Designing a minibinder against a bacterial nucleotidyl transferase domain

The target was a bacterial protein containing a polymerase nucleotidyl transferase domain, and the sequence used may represent just one domain. Its binding site combined helices, strands and loops.

Target sequence: MRLEDVRRILAENKAELKAQGVKSLAVFGSVARGDSGPGSDVDLIGEFERPFGLFRFVEVKQYLGRILGCPVDLVTEDSLHPALRDTILSEAVRAASGLAFPHRRYPGGN

The starting design was a helical minibinder of 68 residues: SEILEKAIRALAYQLSQIDDLEEFERRFVRGVRLLRAMGASREEIERFEDLAFYVYHDLLRRRRLRKQ

Structure prediction before any mutation:
Amino acid sequence: MRLEDVRRILAENKAELKAQGVKSLAVFGSVARGDSGPGSDVDLIGEFERPFGLFRFVEVKQYLGRILGCPVDLVTEDSLHPALRDTILSEAVRAASGLAFPHRRYPGGN
Amino acid sequence: SEILEKAIRALAYQLSQIDDLEEFERRFVRGVRLLRAMGASREEIERFEDLAFYVYHDLLRRRRLRKQ
Repeated sequence: MRLEDVRRILAENKAELKAQGVKSLAVFGSVARGDSGPGSDVDLIGEFERPFGLFRFVEVKQYLGRILGCPVDLVTEDSLHPALRDTILSEAVRAASGLAFPHRRYPGGN
Repeated sequence: SEILEKAIRALAYQLSQIDDLEEFERRFVRGVRLLRAMGASREEIERFEDLAFYVYHDLLRRRRLRKQ
């Protein structure tokens, strides 16, 4: 799965993603680095409207797997180990049109 | 309700026996839908989600370790 394909598919499904409470999606891992192979998962960081629980999270993950046609590893910033957070966020690339990449870590730390 | 509490515990126990992440996810979603069909309150659904989360977090951790 190429980054361009992920972006296109997410843009085509923006209305449903927003209806499910997705505020933003970014790609990290092999797809973001451009070194994905056959059968590679798509690694996504999601931000969700609150409140959300495990049911909504699993539903979104399953939906993303269906529309992308491949396994999805979905995380939130809260689920990242602190030691890995900056590395993952530095490689993350915005994936959904009309959904803001997380506002955190803007230059200047507003 | 006592009937819903027993259903929540039975479903959570069944989830704890699942070692496959995708099967867990499918059974969890079905469990929530069943509880809703039985008239479970928001608080009852949240309790089921909390019980399931401990098992799910462990499955996710193991899946990610195998991936690395």

On the target, Leu54, Phe55, Phe57 and Val58 formed a hydrophobic helical patch beside Lys61. Asp41, Asp43 and Asp73 made an acidic cluster, and Ser79, Leu80, His81 and Leu84 lined another part of the site. All structures and binding outcomes here were computed, and none was measured. Each trial mutated the template, meaning the best binder so far, and was compared with it.

Given E25F, in the first trial, the model expected greatly diminished binding. Glu25, on the binder's second helix, had rested against target Val58 and Lys61 and formed a salt bridge with the lysine. Phenylalanine cannot pair with that charge, a possible cause, but the variant had no reliable pose to inspect.

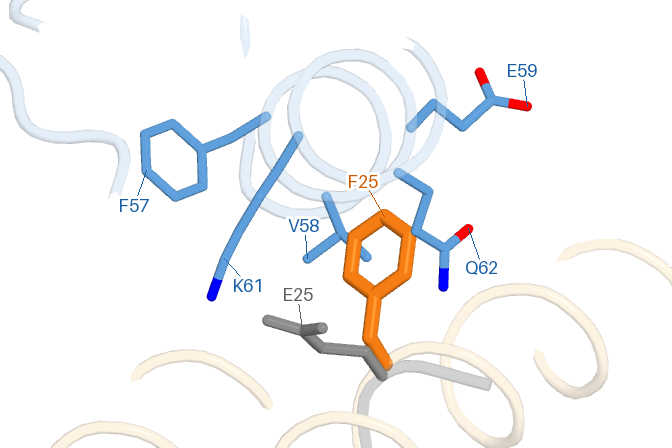
E25F laid onto the earlier pose near target Val58 and Lys61, with the old side chain gray, the new one orange and target residues blue. Dashes in these pictures mark polar contacts in a single prediction; the description keeps to bonds found in a majority of the models.

Once F28W was in the sequence, predicted affinity was much lower. Binder Phe28, on the same helix, had nestled against target Leu54, Phe55 and Val58. The model could not place this variant with confidence either, so crowding by the larger ring is only an inference.

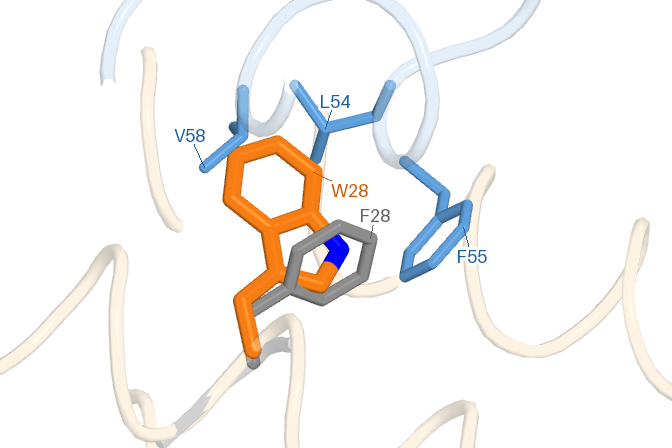
F28W laid onto the earlier pose beside target Leu54, Phe55 and Val58.

R36M appeared beneficial to predicted binding and entered the template. Both arginine and methionine at this second-helix position lay against target Phe55. The contact was unchanged, but an uncharged, flexible side chain may have suited that hydrophobic surroundings better.

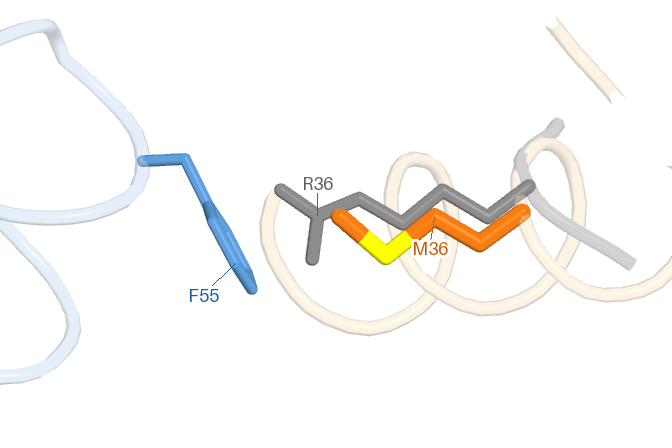
R36M beside target Phe55.

After R33Q, the binder was predicted to hold the target more loosely than the template did. Binder Arg33, also on the second helix, had formed a salt bridge with target Glu59, whereas glutamine found no lasting partner. The pose shifted: binder Phe53 and His57 gained contacts, while binder Phe28 and Val29 left target Val58 and binder Val32 left target Phe55. Losing the bridge without a replacement may have allowed this drift.

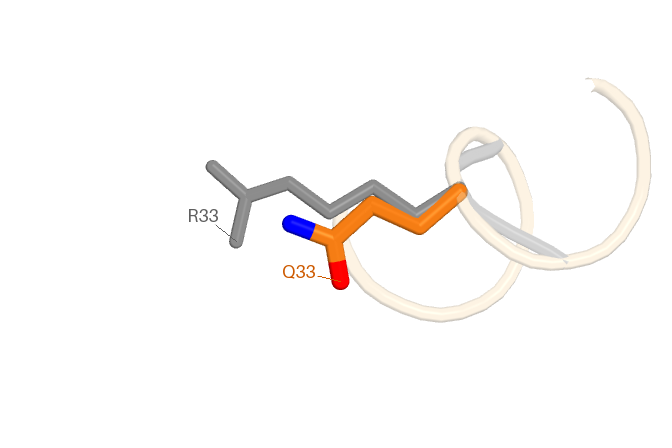
R33Q with the old binder laid onto the new pose, and no target residue close enough to draw.

With E49Q/D58E/R61N, all on the binder's third helix, the modelled complex was less stable. Gln49 kept the glutamate's hydrogen bonds to the backbone of target Leu54 and Phe55, but neither it nor binder Met36 still packed against Phe55. Binder position 58 remained out of steady contact, and Asn61 newly touched target His81. No single mutation could be blamed.

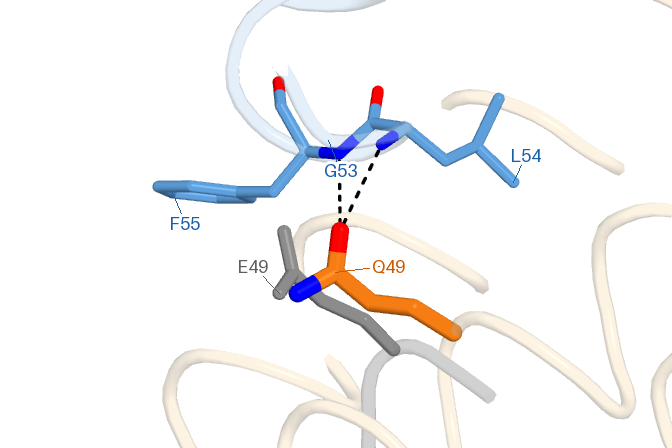
E49Q beside target Gly53, Leu54 and Phe55.

The binder bearing R33Y underperformed the template in the predictions. Tyrosine gave up the salt bridge to target Glu59 and leaned on target Phe55 instead. In this setting, the aromatic contact apparently did not repay the lost charge pair.

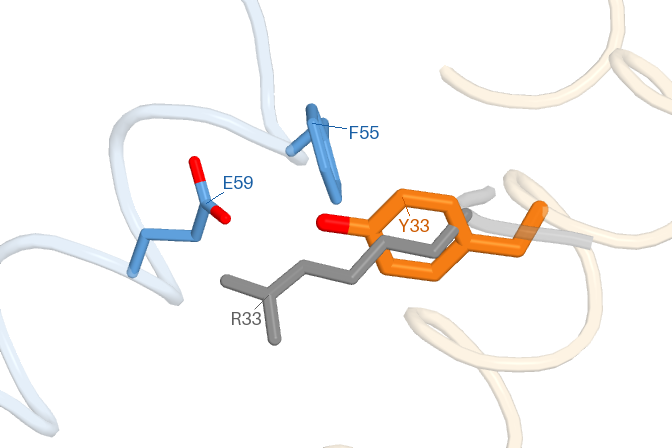
R33Y with target Phe55 and Glu59.

Given R33Y/E49Q/R64L, the model expected improved binding, and all three were carried forward. Tyr33 again met target Phe55, and Gln49 kept the backbone hydrogen bonds. On the third helix, Arg64 no longer had a steady partner in the template, whereas leucine reached target Phe28. Binder Glu22 gained a salt bridge to target Lys61, though it also neared the like-charged Asp73, and binder Val29 and Met36 lost contacts. Since R33Y alone had fared worse, the new leucine is a plausible contributor, but it was never tested separately.

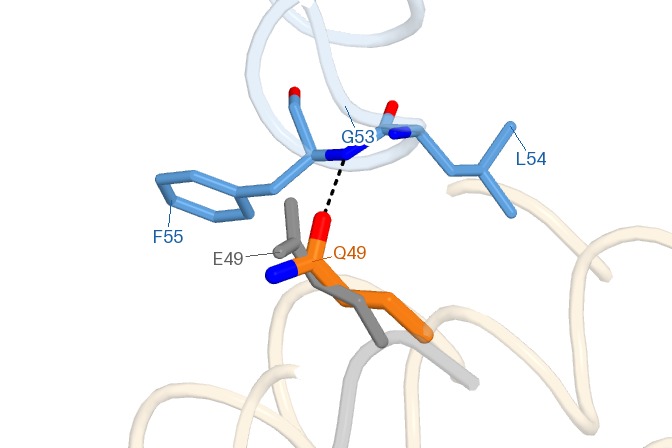
E49Q against target Gly53, Leu54 and Phe55.

Once F28V/V32I/A52L was in the sequence, predicted affinity was lower. Binder Val28 reached only target Leu54, giving up Phe55 and Val58. Ile32 still met target Phe55, and Leu52, like the alanine before it, only grazed Leu54. Nearby binder residues picked up contacts with the patch, and the three mutations' effects could not be separated.

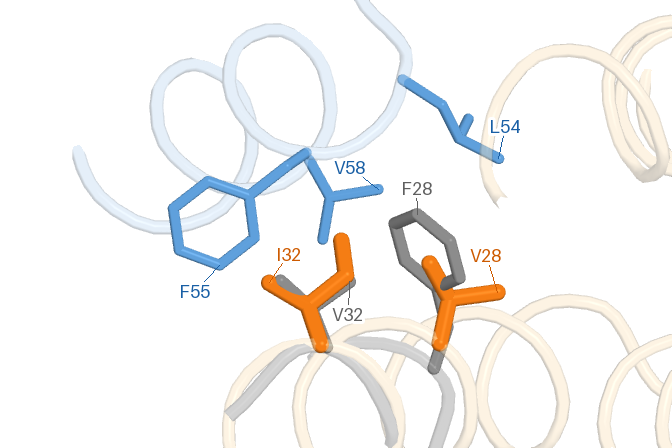
F28V and V32I facing target Leu54, Phe55 and Val58.

Q49L appeared strongly detrimental to predicted binding. Binder Gln49 had hydrogen bonded to the backbone of target Leu54 and Phe55, which leucine merely brushed. Backbone amides near the start of a helix often need an outside hydrogen-bond acceptor, and leucine's side chain offers none. That probably explains why a hydrophobic residue did poorly beside a hydrophobic patch.

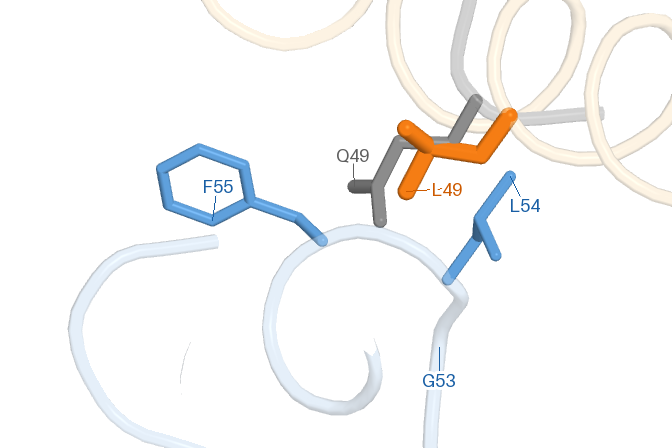
Q49L beside target Gly53, Leu54 and Phe55.

After F28W/F53E/R63K, the binder was predicted to hold on far more loosely, and no dependable pose emerged. In the template, binder Phe28 had sat on the hydrophobic patch, Phe53 had skimmed target Leu54, and Arg63 had paired with target Asp73 while lying near the positive Lys61. Tryptophan's earlier result makes it a suspect, without clearing the other two.

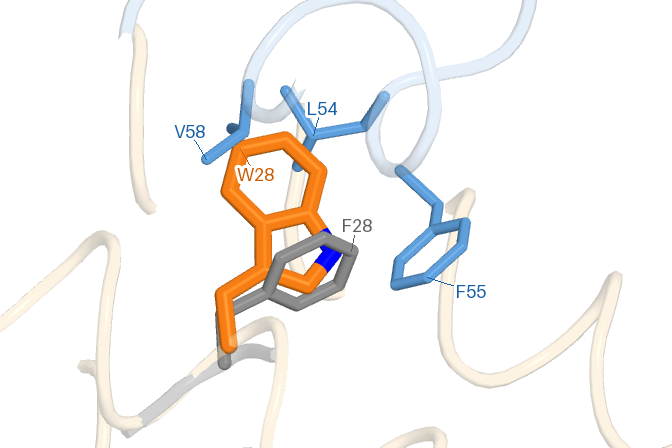
F28W laid onto the earlier pose near target Leu54, Phe55 and Val58.

With L21N, the modelled complex was less stable. Binder Leu21, on the second helix, had only brushed target Lys61 and Asp73, and asparagine brushed Lys61 alone. The effect may have been indirect: binder Glu22 lost its salt bridge to Lys61 and binder Phe28 left target Val58, although binder Phe53 and Arg63 gained contacts.

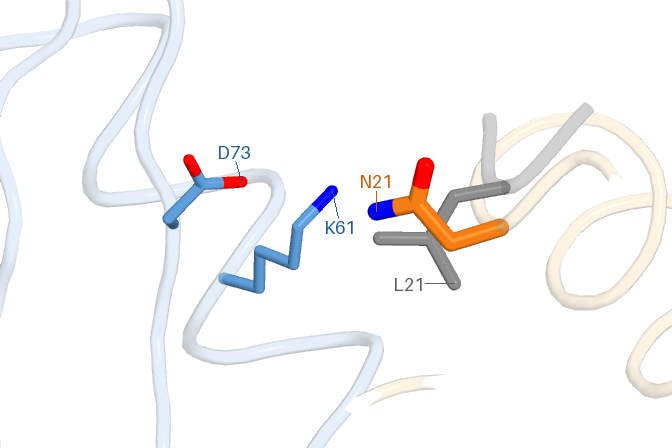
L21N near target Lys61 and Asp73.

The binder bearing R61N outperformed the template in the predictions and replaced it. Binder Arg61 had simply rested on target His81. The shorter asparagine hydrogen bonded to the backbone of target Ser79 and His81 and packed against Leu80 and His81, while binder His57, Leu60 and Leu64 gained contacts. A compact amide seemed to suit this stretch of backbone. The same mutation had belonged to a losing combination on an earlier template, where it made no such hydrogen bonds.

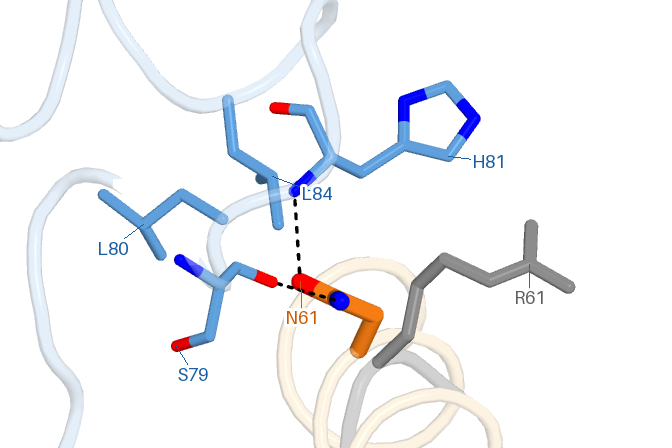
R61N among target Ser79, Leu80, His81 and Leu84.

Given H57N, the model expected essentially unaltered binding, and the template stayed. Binder His57, on the third helix, had touched target Phe57 and Ser79. Asparagine lost the ring contact but added a hydrogen bond to the Ser79 backbone, while binder Leu60 left target Asp73. These changes may have roughly cancelled.

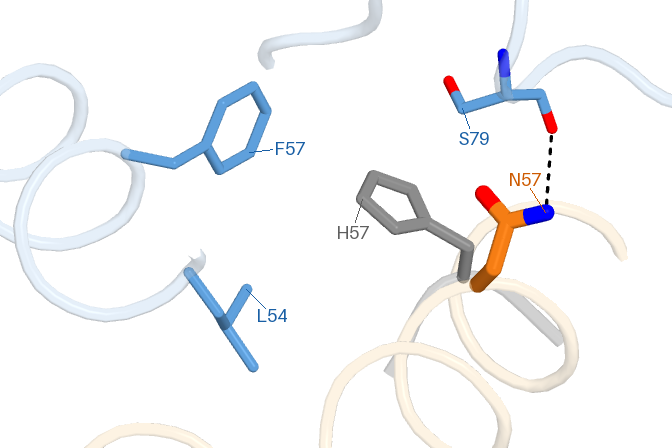
H57N near target Leu54, Phe57 and Ser79.

Once Y54P/H57F/L60M was in the sequence, predicted affinity was higher, and this became the template. Binder position 54 had no steady target contact before or after. Binder Phe57 kept the histidine's contacts with target Phe57 and Ser79, and Met60 kept the leucine's with target Asp73 and Val75. The unchanged partners do not explain the gain. A closer fit is possible, as is an effect of proline on the helix's shape.

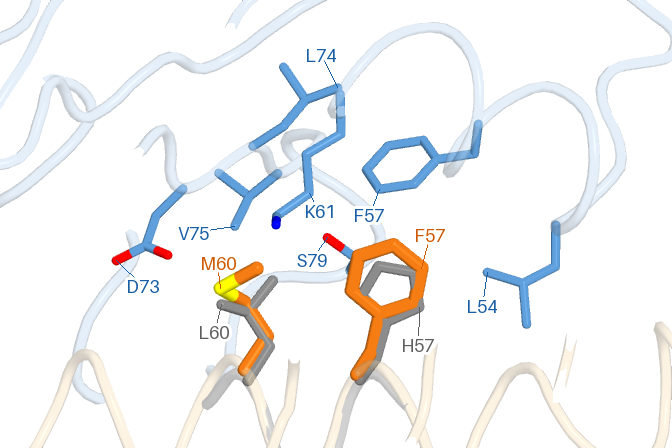
H57F and L60M near target Phe57, Asp73, Val75 and Ser79.

E25Y appeared detrimental to predicted binding. Tyrosine still lay against target Val58 and Lys61 but could not form the salt bridge. Contacts shifted elsewhere too, with binder Tyr56 leaving target Val58 and hydrogen bonding to the backbone of target Leu74. Taken with E25F, this suggested that the glutamate's charge mattered.

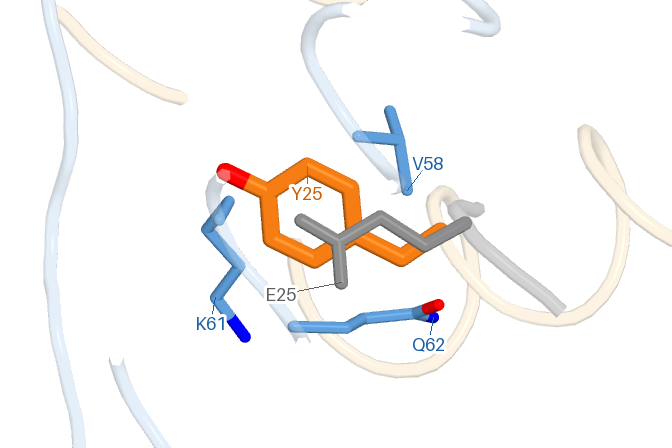
E25Y beside target Val58, Lys61 and Gln62.

After F57N/R63K/L65A, the binder was predicted to hold on about as tightly as the template, which was retained. Binder Asn57 kept only the contact with target Ser79, and Ala65 hardly reached target Leu84, where leucine had packed. Lys63, however, paired with target Asp41 as well as Asp73, and binder Phe53 settled onto the hydrophobic patch. The gains may have offset the losses.

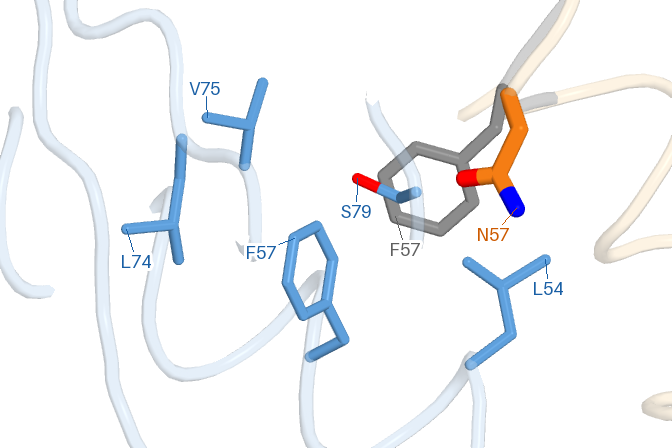
F57N near target Phe57, Val75 and Ser79.

With Q49W/L64K/L65I, the modelled complex was much less stable. Binder Trp49 touched target Gly53 and Phe55 but lost the backbone hydrogen bonds. Lys64 traded packing on target Leu84 for salt bridges to Asp43 and Asp73, and Ile65 stayed on Leu84. The result echoed Q49L, pointing toward position 49, though the other mutations may have contributed.

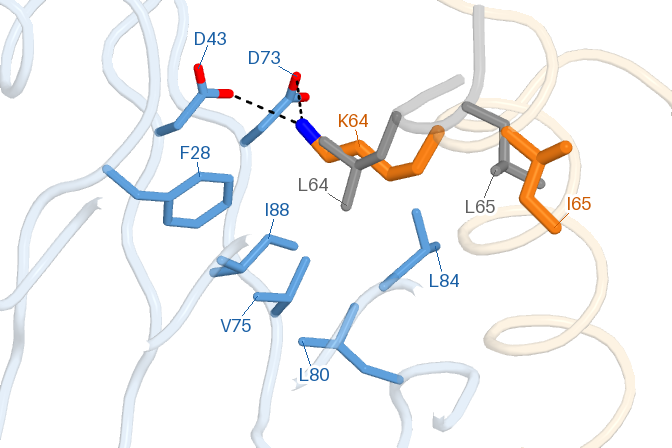
L64K and L65I near target Phe28, Asp43, Asp73 and Leu84.

The binder bearing F28L performed like the template in the predictions and was not adopted. Leucine kept the contact with target Leu54 while losing Phe55 and Val58. Binder position 28 therefore seemed not to require an aromatic ring. Valine had lost the same contacts, so their loss alone probably did not explain that earlier decline.

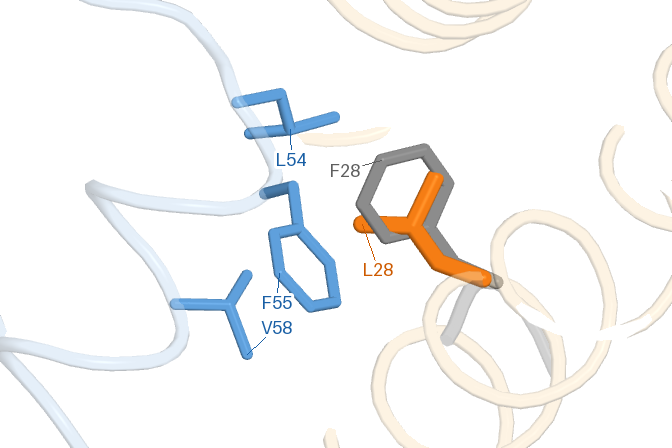
F28L facing target Leu54, Phe55 and Val58.

Given E25V/Q49V/F57S, the model expected sharply diminished binding. Binder Val25 lost the salt bridge to target Lys61, Val49 swapped the backbone hydrogen bonds for packing on target Leu54, and Ser57 left target Phe57 and scarcely reached Ser79. The individual costs are unknown, but the first two removed interactions that single mutations had already suggested were important.

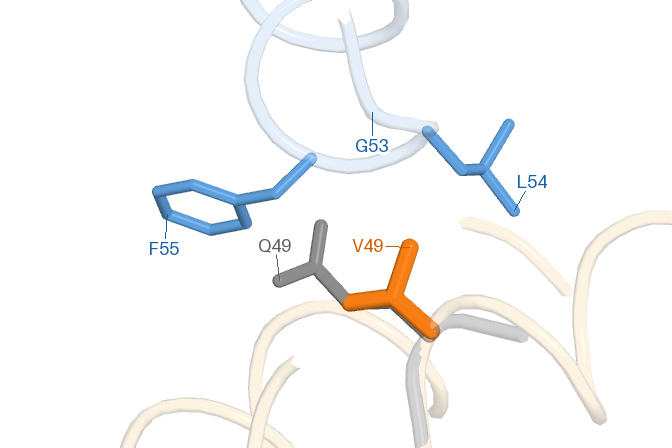
Q49V beside target Gly53, Leu54 and Phe55.

The best design overall came from the Y54P/H57F/L60M trial and carried R33Y/R36M/E49Q/Y54P/H57F/L60M/R61N/R64L. It was predicted to bind far better than the start, with a confidently modelled interface.

Final sequence: SEILEKAIRALAYQLSQIDDLEEFERRFVRGVYLLMAMGASREEIERFQDLAFPVYFDLMNRRLLRKQ

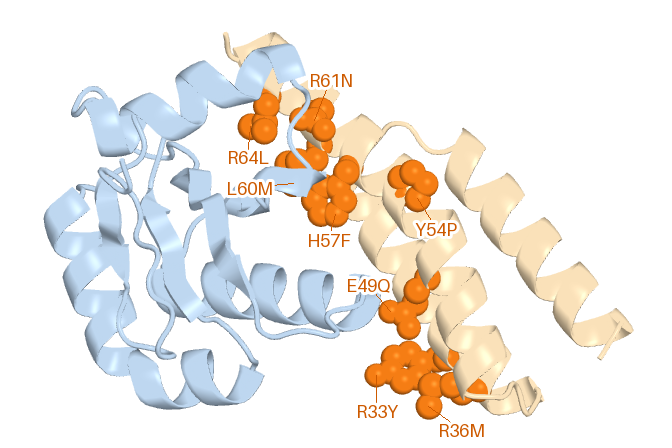
The final complex, with the target pale blue, the binder pale orange and side chains that differ from the start as orange spheres.

For this target, the predictions favor hydrophobic packing anchored by well-placed polar groups. Binder positions 28, 29, 32, 33 and 56 covered the target's Leu54 to Val58 patch with aromatic or aliphatic side chains. Position 28 accepted phenylalanine or leucine, and methionine was preferred to arginine at 36. The best-supported polar choices were glutamate at 25 facing target Lys61, a hydrogen-bond acceptor such as glutamine at 49 for the Leu54 and Phe55 backbone, and asparagine at 61 for the Ser79 and His81 backbone.

With less direct evidence, the predictions also favor hydrophobic binder residues at 60 and 64, against target Val75, Phe28 and Leu84, and positive ones at 63 and 67, facing the acidic cluster. Position 57 tolerated rings or asparagine. The changes to avoid were tryptophan at 28, asparagine at 21, removing Arg33 on its own, and replacing the polar anchors at 25 or 49 with hydrophobic or aromatic side chains.